User: The target is a DUF1737 domain-containing protein from Alphaproteobacteria: MTLYRFLTEDDTQAFCHKVSEAIAKGWTPYGDPQYAFDAARGVMRCGQAVTKEVDTPYSPDMKLGAQ
The starting design is a 79-residue minibinder: GNGEISFEVKEDGKLPKSWAEEYKKNKAKSATITFTLENGKQLIAEVEDVDGGSTLFMMALAPILRFFKEWRAKMKLHN

The predicted pose of the binder on its target:
Amino acid sequence: MTLYRFLTEDDTQAFCHKVSEAIAKGWTPYGDPQYAFDAARGVMRCGQAVTKEVDTPYSPDMKLGAQ
Amino acid sequence: GNGEISFEVKEDGKLPKSWAEEYKKNKAKSATITFTLENGKQLIAEVEDVDGGSTLFMMALAPILRFFKEWRAKMKLHN
């Protein structure tokens, strides 16, 4: 089974930590980071796709962040 | 909102026609897209931290669909 997450965070060190944590859990970055402006909050947001192969059967209540 | 929406997508890669309405209505904090091929293989894609606005989900959508097409081609290879 293939898992994909699109990680998002404010354009701060928190984004770097979120991506690094995913890599440490065995996720592989896919593609380049992306940016979008959040006009409601007045901040830049970052996004990074990560992927992982797992043998765990799918469950509708499964949280990908726990993988 | 309470924050999670889900979509089921078949092998053709098309989102349900109602997806934009559901996304806006729910003000979701995450979205999960489950792609299922005719051979039963699945890709489960999550976009997290979606604030009910369209910008972050739209930022994620193109990369997800691009990955799906590459993944689908791999899953249909016969060797």
Where do they meet?

Advisor: The binder's third strand pairs with the target's edge strand along T2, Y4 and F6. Its second helix covers target Y4, F6 and Y30, and the loop between strand and helix lies near target R45. All structures and outcomes here come from computation, not experiment. Each round changes binder residues in the baseline, the best design so far, and is dropped unless it improves on it.

User: The first round makes T55->K and P63->D in the second helix. T55 grazes target F37, and P63 rests on target F6. What happens?

Advisor: The design outperforms the start in silico by a wide margin and becomes the baseline. K55 lies against target A36, while D63 hydrogen-bonds to target Y4 and touches Y30. Removing a helix proline and giving a tyrosine hydroxyl a partner could both help, though K55 may share the credit.

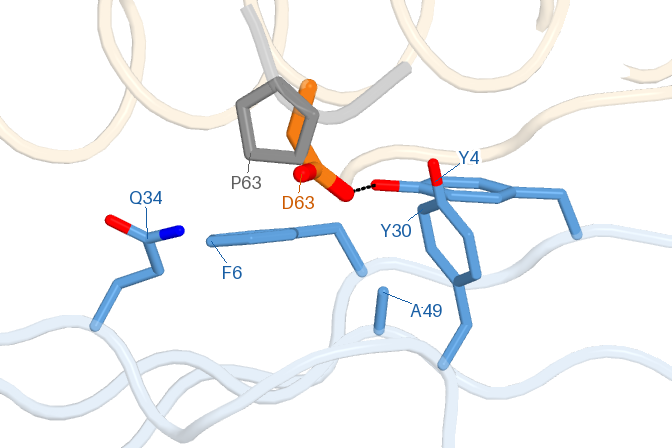
P63->D beside target Y4, F6 and Y30, with the old side chain gray, the new one orange and target residues blue. The close-ups each come from a single predicted structure, whose polar contacts are dashed; the text counts only contacts that most of the models share.

User: Next come Q42->R, L43->F and A60->D. Q42 and L43 contact target T2, through backbone and side chain respectively, and A60 sits on target F6.

Advisor: By the model, this is far less likely to bind, and no reliable pose emerges. Burying a charge against target F6 is a plausible cause, but the changes cannot be separated.

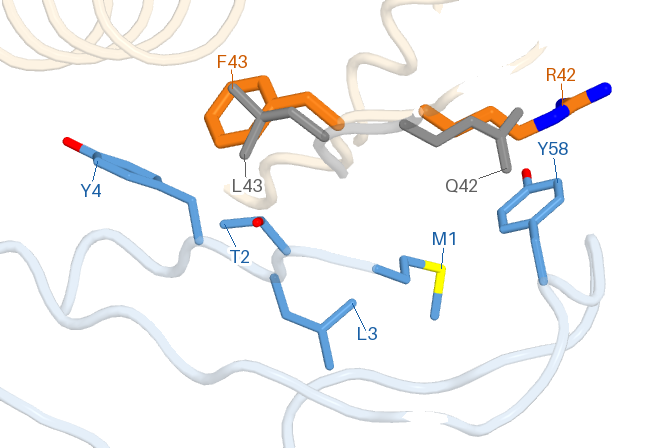
Q42->R and L43->F near target M1, T2 and Y4.

User: What about E4->N and G52->A? E4 forms a salt bridge with target K63, and G52, in the loop, has no lasting contact.

Advisor: This outperforms the baseline in silico and replaces it. Neither new residue holds a target contact, but binder D49 gains a salt bridge and backbone hydrogen bond to target R41 and moves away from the like-charged E9. Alanine may steady the loop, an indirect effect at most.

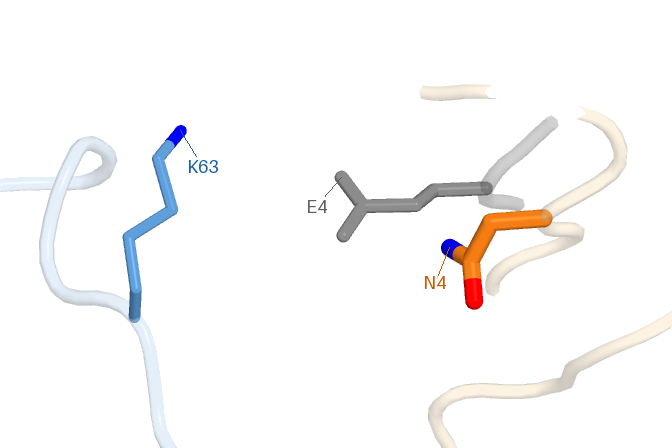
E4->N with target K63.

User: And D51->E with W71->L? D51 pairs with target R41, near D38, while W71 lies against target T2 and hydrogen-bonds to it.

Advisor: The pair underperforms badly in silico. L71 still touches target T2 but cannot donate the hydrogen bond. E51 has no stable contact, and binder D49 loses its salt bridges to target R41 and R45. The longer acid may upset the loop's charge pairing.

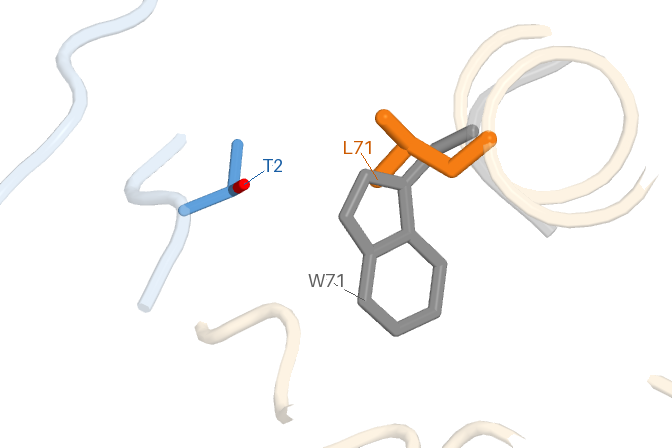
W71->L beside target T2.

User: How do L43->Y and R66->Q fare? L43 touches target T2, and R66, in the helix, leans on target Y30 and hydrogen-bonds to it.

Advisor: The model makes this design less likely to bind. Y43 reaches target T2 and Y4, while Q66 only brushes Y30. The ring may be too bulky here, though either change could be responsible.

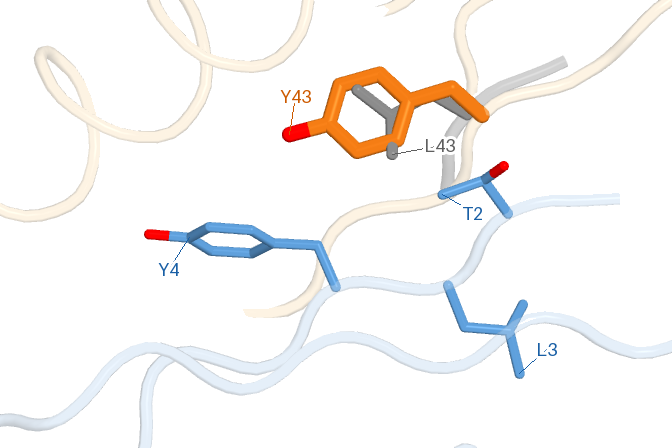
L43->Y beside target T2, L3 and Y4.

User: Now D49->Y, R66->Y and E70->A. D49 forms salt bridges with target R41 and R45, and both R66 and E70 hydrogen-bond to target Y30.

Advisor: In silico, it underperforms by a large margin. Y49 makes backbone hydrogen bonds to target T8 and R45 but has no charge to offer the arginines. Y66 scarcely reaches target Y30, and A70 loses contact. Stripping polar partners from both regions probably adds up.

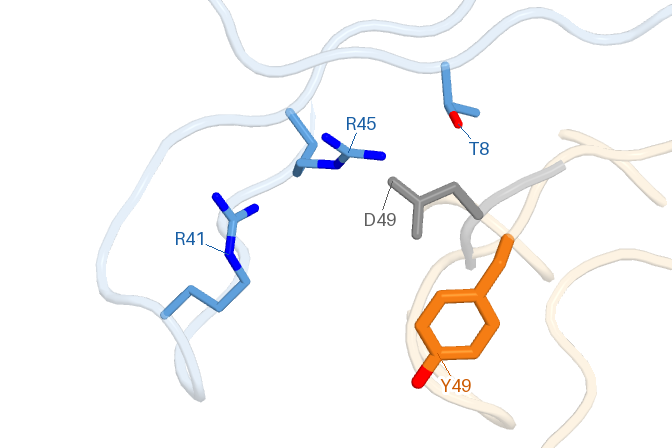
D49->Y among target T8, R41 and R45.

User: What of W19->L, A20->M and Q42->K? The first two sit in the first helix without lasting target contacts, and Q42 pairs its backbone with target T2.

Advisor: This design is more likely to bind, by the model, and becomes the baseline. K42 keeps the backbone pairing, and L19 and M20 stay off the target. The contacts do not explain the gain, which might arise within the binder's own fold.

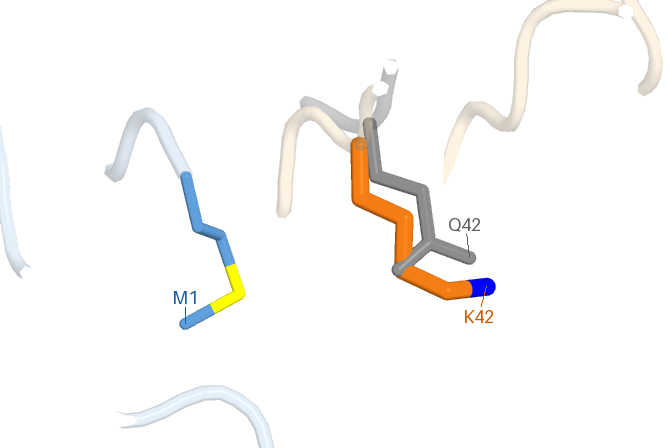
Q42->K near target M1.

User: Then K42->P, D51->F and D63->Y. K42 pairs with the backbone of target T2, D51 with target R41, and D63 hydrogen-bonds to target Y4.

Advisor: These changes heavily underperform in silico. P42, lacking an amide hydrogen, drops out of the strand pairing, and F51 lies against target D38 with no salt bridge. Y63 touches target F6 and hydrogen-bonds to Q34, leaving Y4 behind. The new packing apparently cannot replace the lost polar bonds.

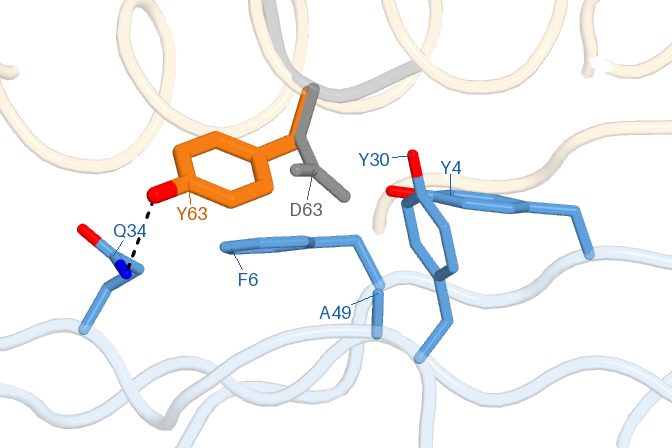
D63->Y among target Y4, F6, Y30 and Q34.

User: What if D51->G, D63->L and R66->L come together? The old residues engage target R41, Y4 and Y30, respectively.

Advisor: The result is less likely to bind, by the model. G51 and L66 make no persistent contact, and L63 touches target Q34. Leucine cannot accept a hydrogen bond from target Y4, which may be part of the cost.

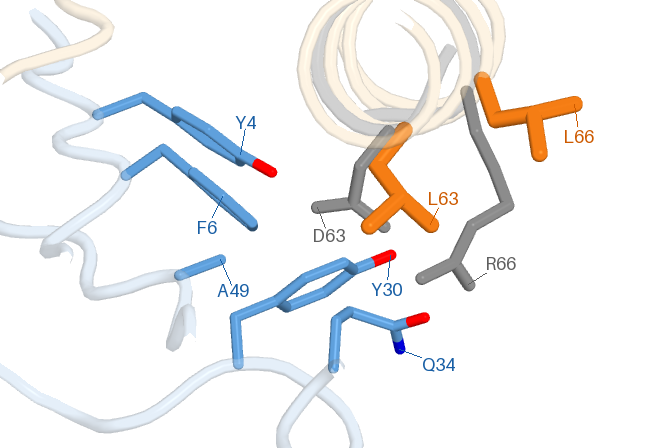
D63->L and R66->L near target Y4, Y30 and Q34.

User: Consider I44->V, D63->P and F67->L. I44, in the paired strand, touches target M1, L3 and L64. D63 bonds to target Y4, and F67 nestles among target T2, Y4, Y30 and T51.

Advisor: Binding becomes far less likely, by the model. V44 keeps its backbone bonds but trades its side-chain contacts for target Y58. P63 only skims the surface, and L67 no longer reaches target T2. Smaller side chains and a helix proline could each loosen the fit.

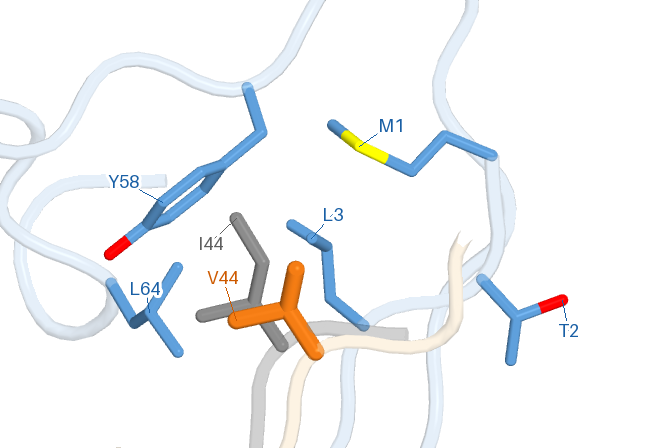
I44->V near target M1, L3, Y58 and L64.

User: And L43->T with R66->M? L43 rests on target T2, and R66 hydrogen-bonds to target Y30.

Advisor: In silico, it is about level with the baseline, which stays. T43 hydrogen-bonds to the backbone of target T2, while M66 hardly touches Y30. Binder K42 and W71 also lose their hydrogen bonds to target T2. Those bonds and R66's seem dispensable, unless T43 compensates.

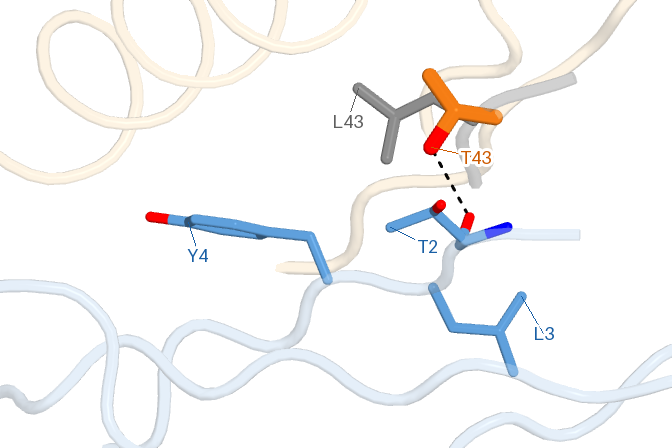
L43->T beside target T2, L3 and Y4.

User: How about L43->A and D63->L, where L43 touches target T2 and D63 contacts target Y4 and Y30?

Advisor: This underperforms in silico. A43 still touches target T2, while L63 settles on F6 and Q34. Both designs with this leucine lose the bond to target Y4 and fall behind, suggesting that it matters, although neither isolates it.

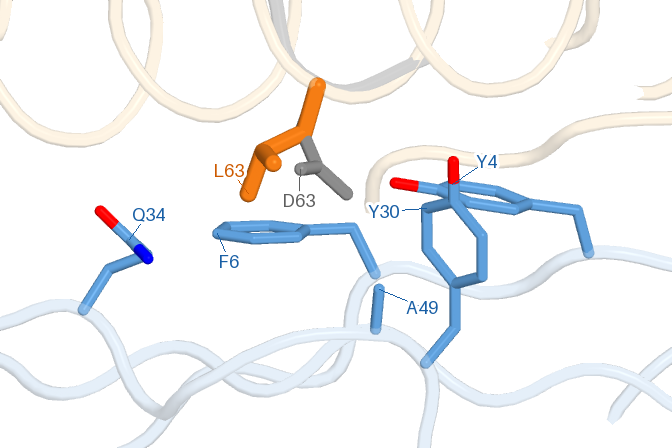
D63->L among target Y4, F6, Y30 and Q34.

User: Next are E46->I and L56->V. E46 pairs its backbone with target Y4 and F6, forms a salt bridge with R5 and touches L64. L56, in the helix, contacts target F6, T8, A36, R45 and C46.

Advisor: By the model, binding is about as likely as before, so the baseline stands. I46 keeps the backbone bonds and the contact with target L64, suggesting the salt bridge is optional. V56 touches only target R45, but binder M59 gains contacts with target F6, Y35 and A36, perhaps making up the difference.

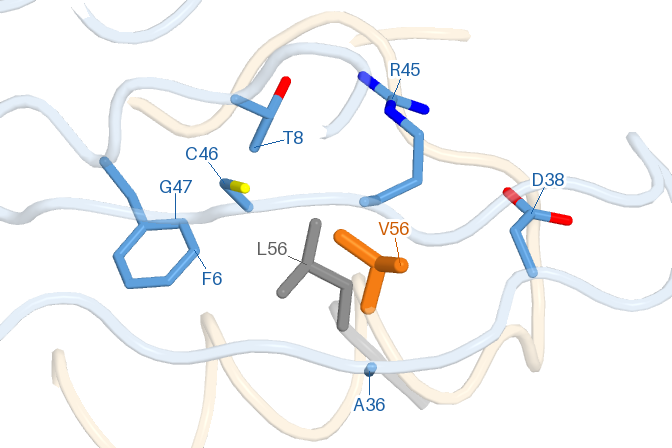
L56->V near target F6, T8, A36 and R45.

User: What do D63->P and F67->L do with I44 left alone? D63 bonds to target Y4, and F67 sits among target T2, Y4, Y30 and T51.

Advisor: They underperform severely in silico, so the earlier drop does not require I44->V. P63 touches target Y30 without bonding to Y4, and L67 again misses T2. This fits the opening round, where replacing that proline accompanies a large gain, but losing the phenylalanine ring may also count.

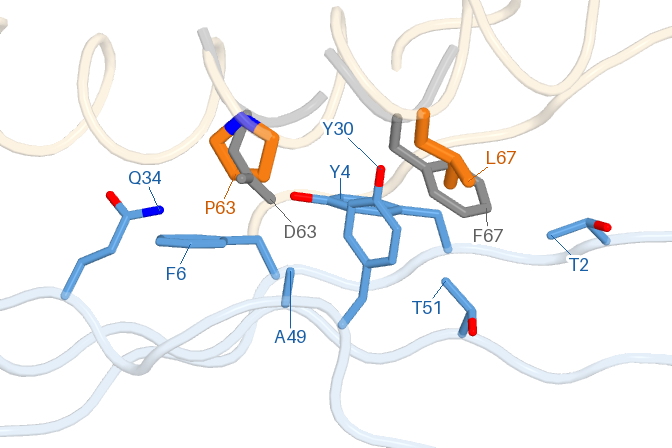
F67->L and D63->P near target T2, Y4, Y30 and T51.

User: And L56->K with D63->F? L56 covers the patch around target F6, A36 and R45, and D63 hydrogen-bonds to target Y4.

Advisor: The model finds this much less likely to bind. K56 gains a salt bridge with target D38, but gives up the packing and sits near the positive R45. F63 lies on target F6 and Q34 without the Y4 bond. Charge repulsion and that missing bond are both plausible causes.

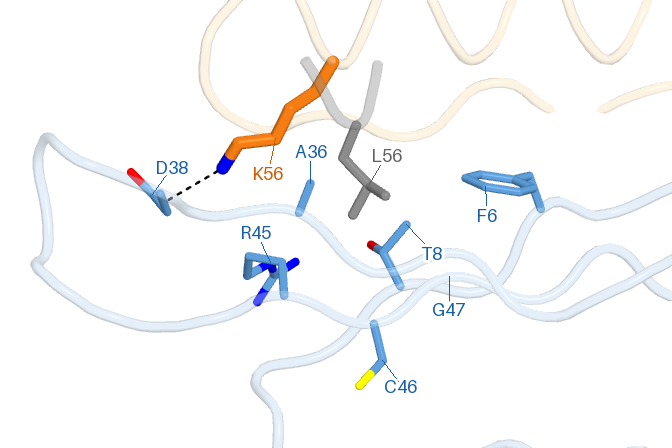
L56->K near target F6, D38 and R45.

User: What happens with E46->D and I64->R? E46 pairs with the target strand and its R5, and binder I64 packs against target Y4.

Advisor: The design greatly underperforms in silico and has no trustworthy pose. Since isoleucine is tolerated at binder position 46, losing that salt bridge is an unlikely explanation. Aspartate suits strands poorly, and arginine puts a charge in a hydrophobic contact, so either could disrupt the interface.

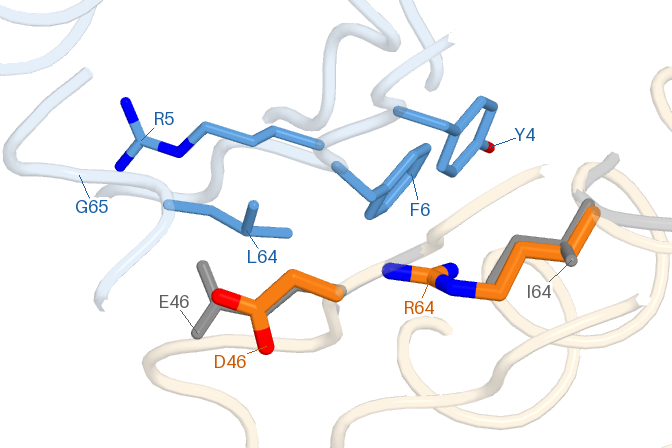
E46->D and I64->R near target Y4, R5 and F6.

User: How do V47->Q and F67->Y compare? V47, in the strand, rests on target F6, and F67 contacts target T2, Y4, Y30 and T51.

Advisor: Together they are less likely to bind, by the model. Y67 keeps the same neighbors, while Q47 barely reaches target F6. Weaker hydrophobic cover of that ring is the likelier reason, though the added hydroxyl may also cost something.

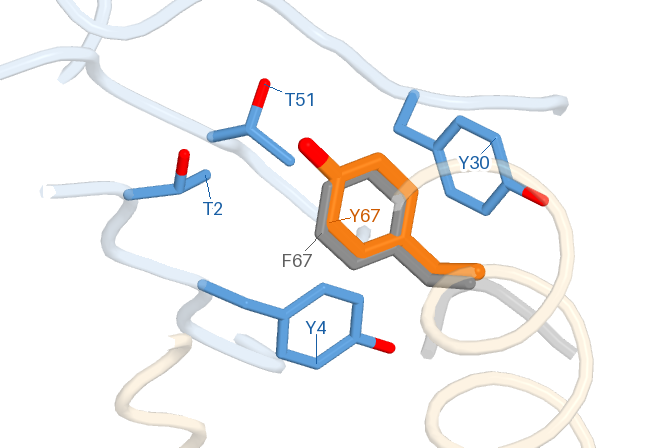
F67->Y among target T2, Y4, Y30 and T51.

User: Which design is best overall?

Advisor: The baseline from round seven, which far outperforms the start in silico and has a confidently predicted interface. It carries E4->N, W19->L, A20->M, Q42->K, G52->A, T55->K and P63->D.
Its sequence is: GNGNISFEVKEDGKLPKSLMEEYKKNKAKSATITFTLENGKKLIAEVEDVDAGSKLFMMALADILRFFKEWRAKMKLHN

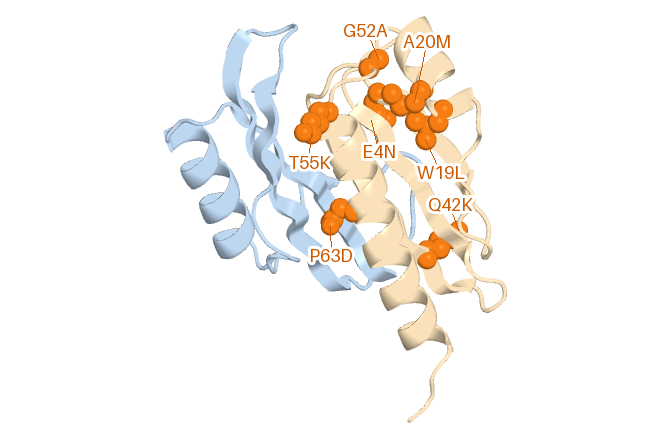
The final complex, with the target pale blue, the binder pale orange and side chains that differ from the start as orange spheres.

User: What does this target want from a binder?

Advisor: The predictions favor a strand that pairs with target T2, Y4 and F6 through binder positions 42 to 46, backed by hydrophobic side chains: V47, L56 and A60 on target F6, I64 on Y4, and F67 between Y4 and Y30. Within that surface they favor a small hydrogen-bond acceptor, D63, facing target Y4. In the loop, they favor aspartates at 49 and 51 by target R41, with D49 also reaching R45.

There appears to be room for threonine at binder position 43, isoleucine at 46, valine at 56 and methionine at 66. The predictions disfavor proline in the paired strand or the second helix, hydrophobic replacements for D63, loss of the loop's aspartates, and charges at 56, 60 or 64. Because every round combines changes, each of these preferences is an inference.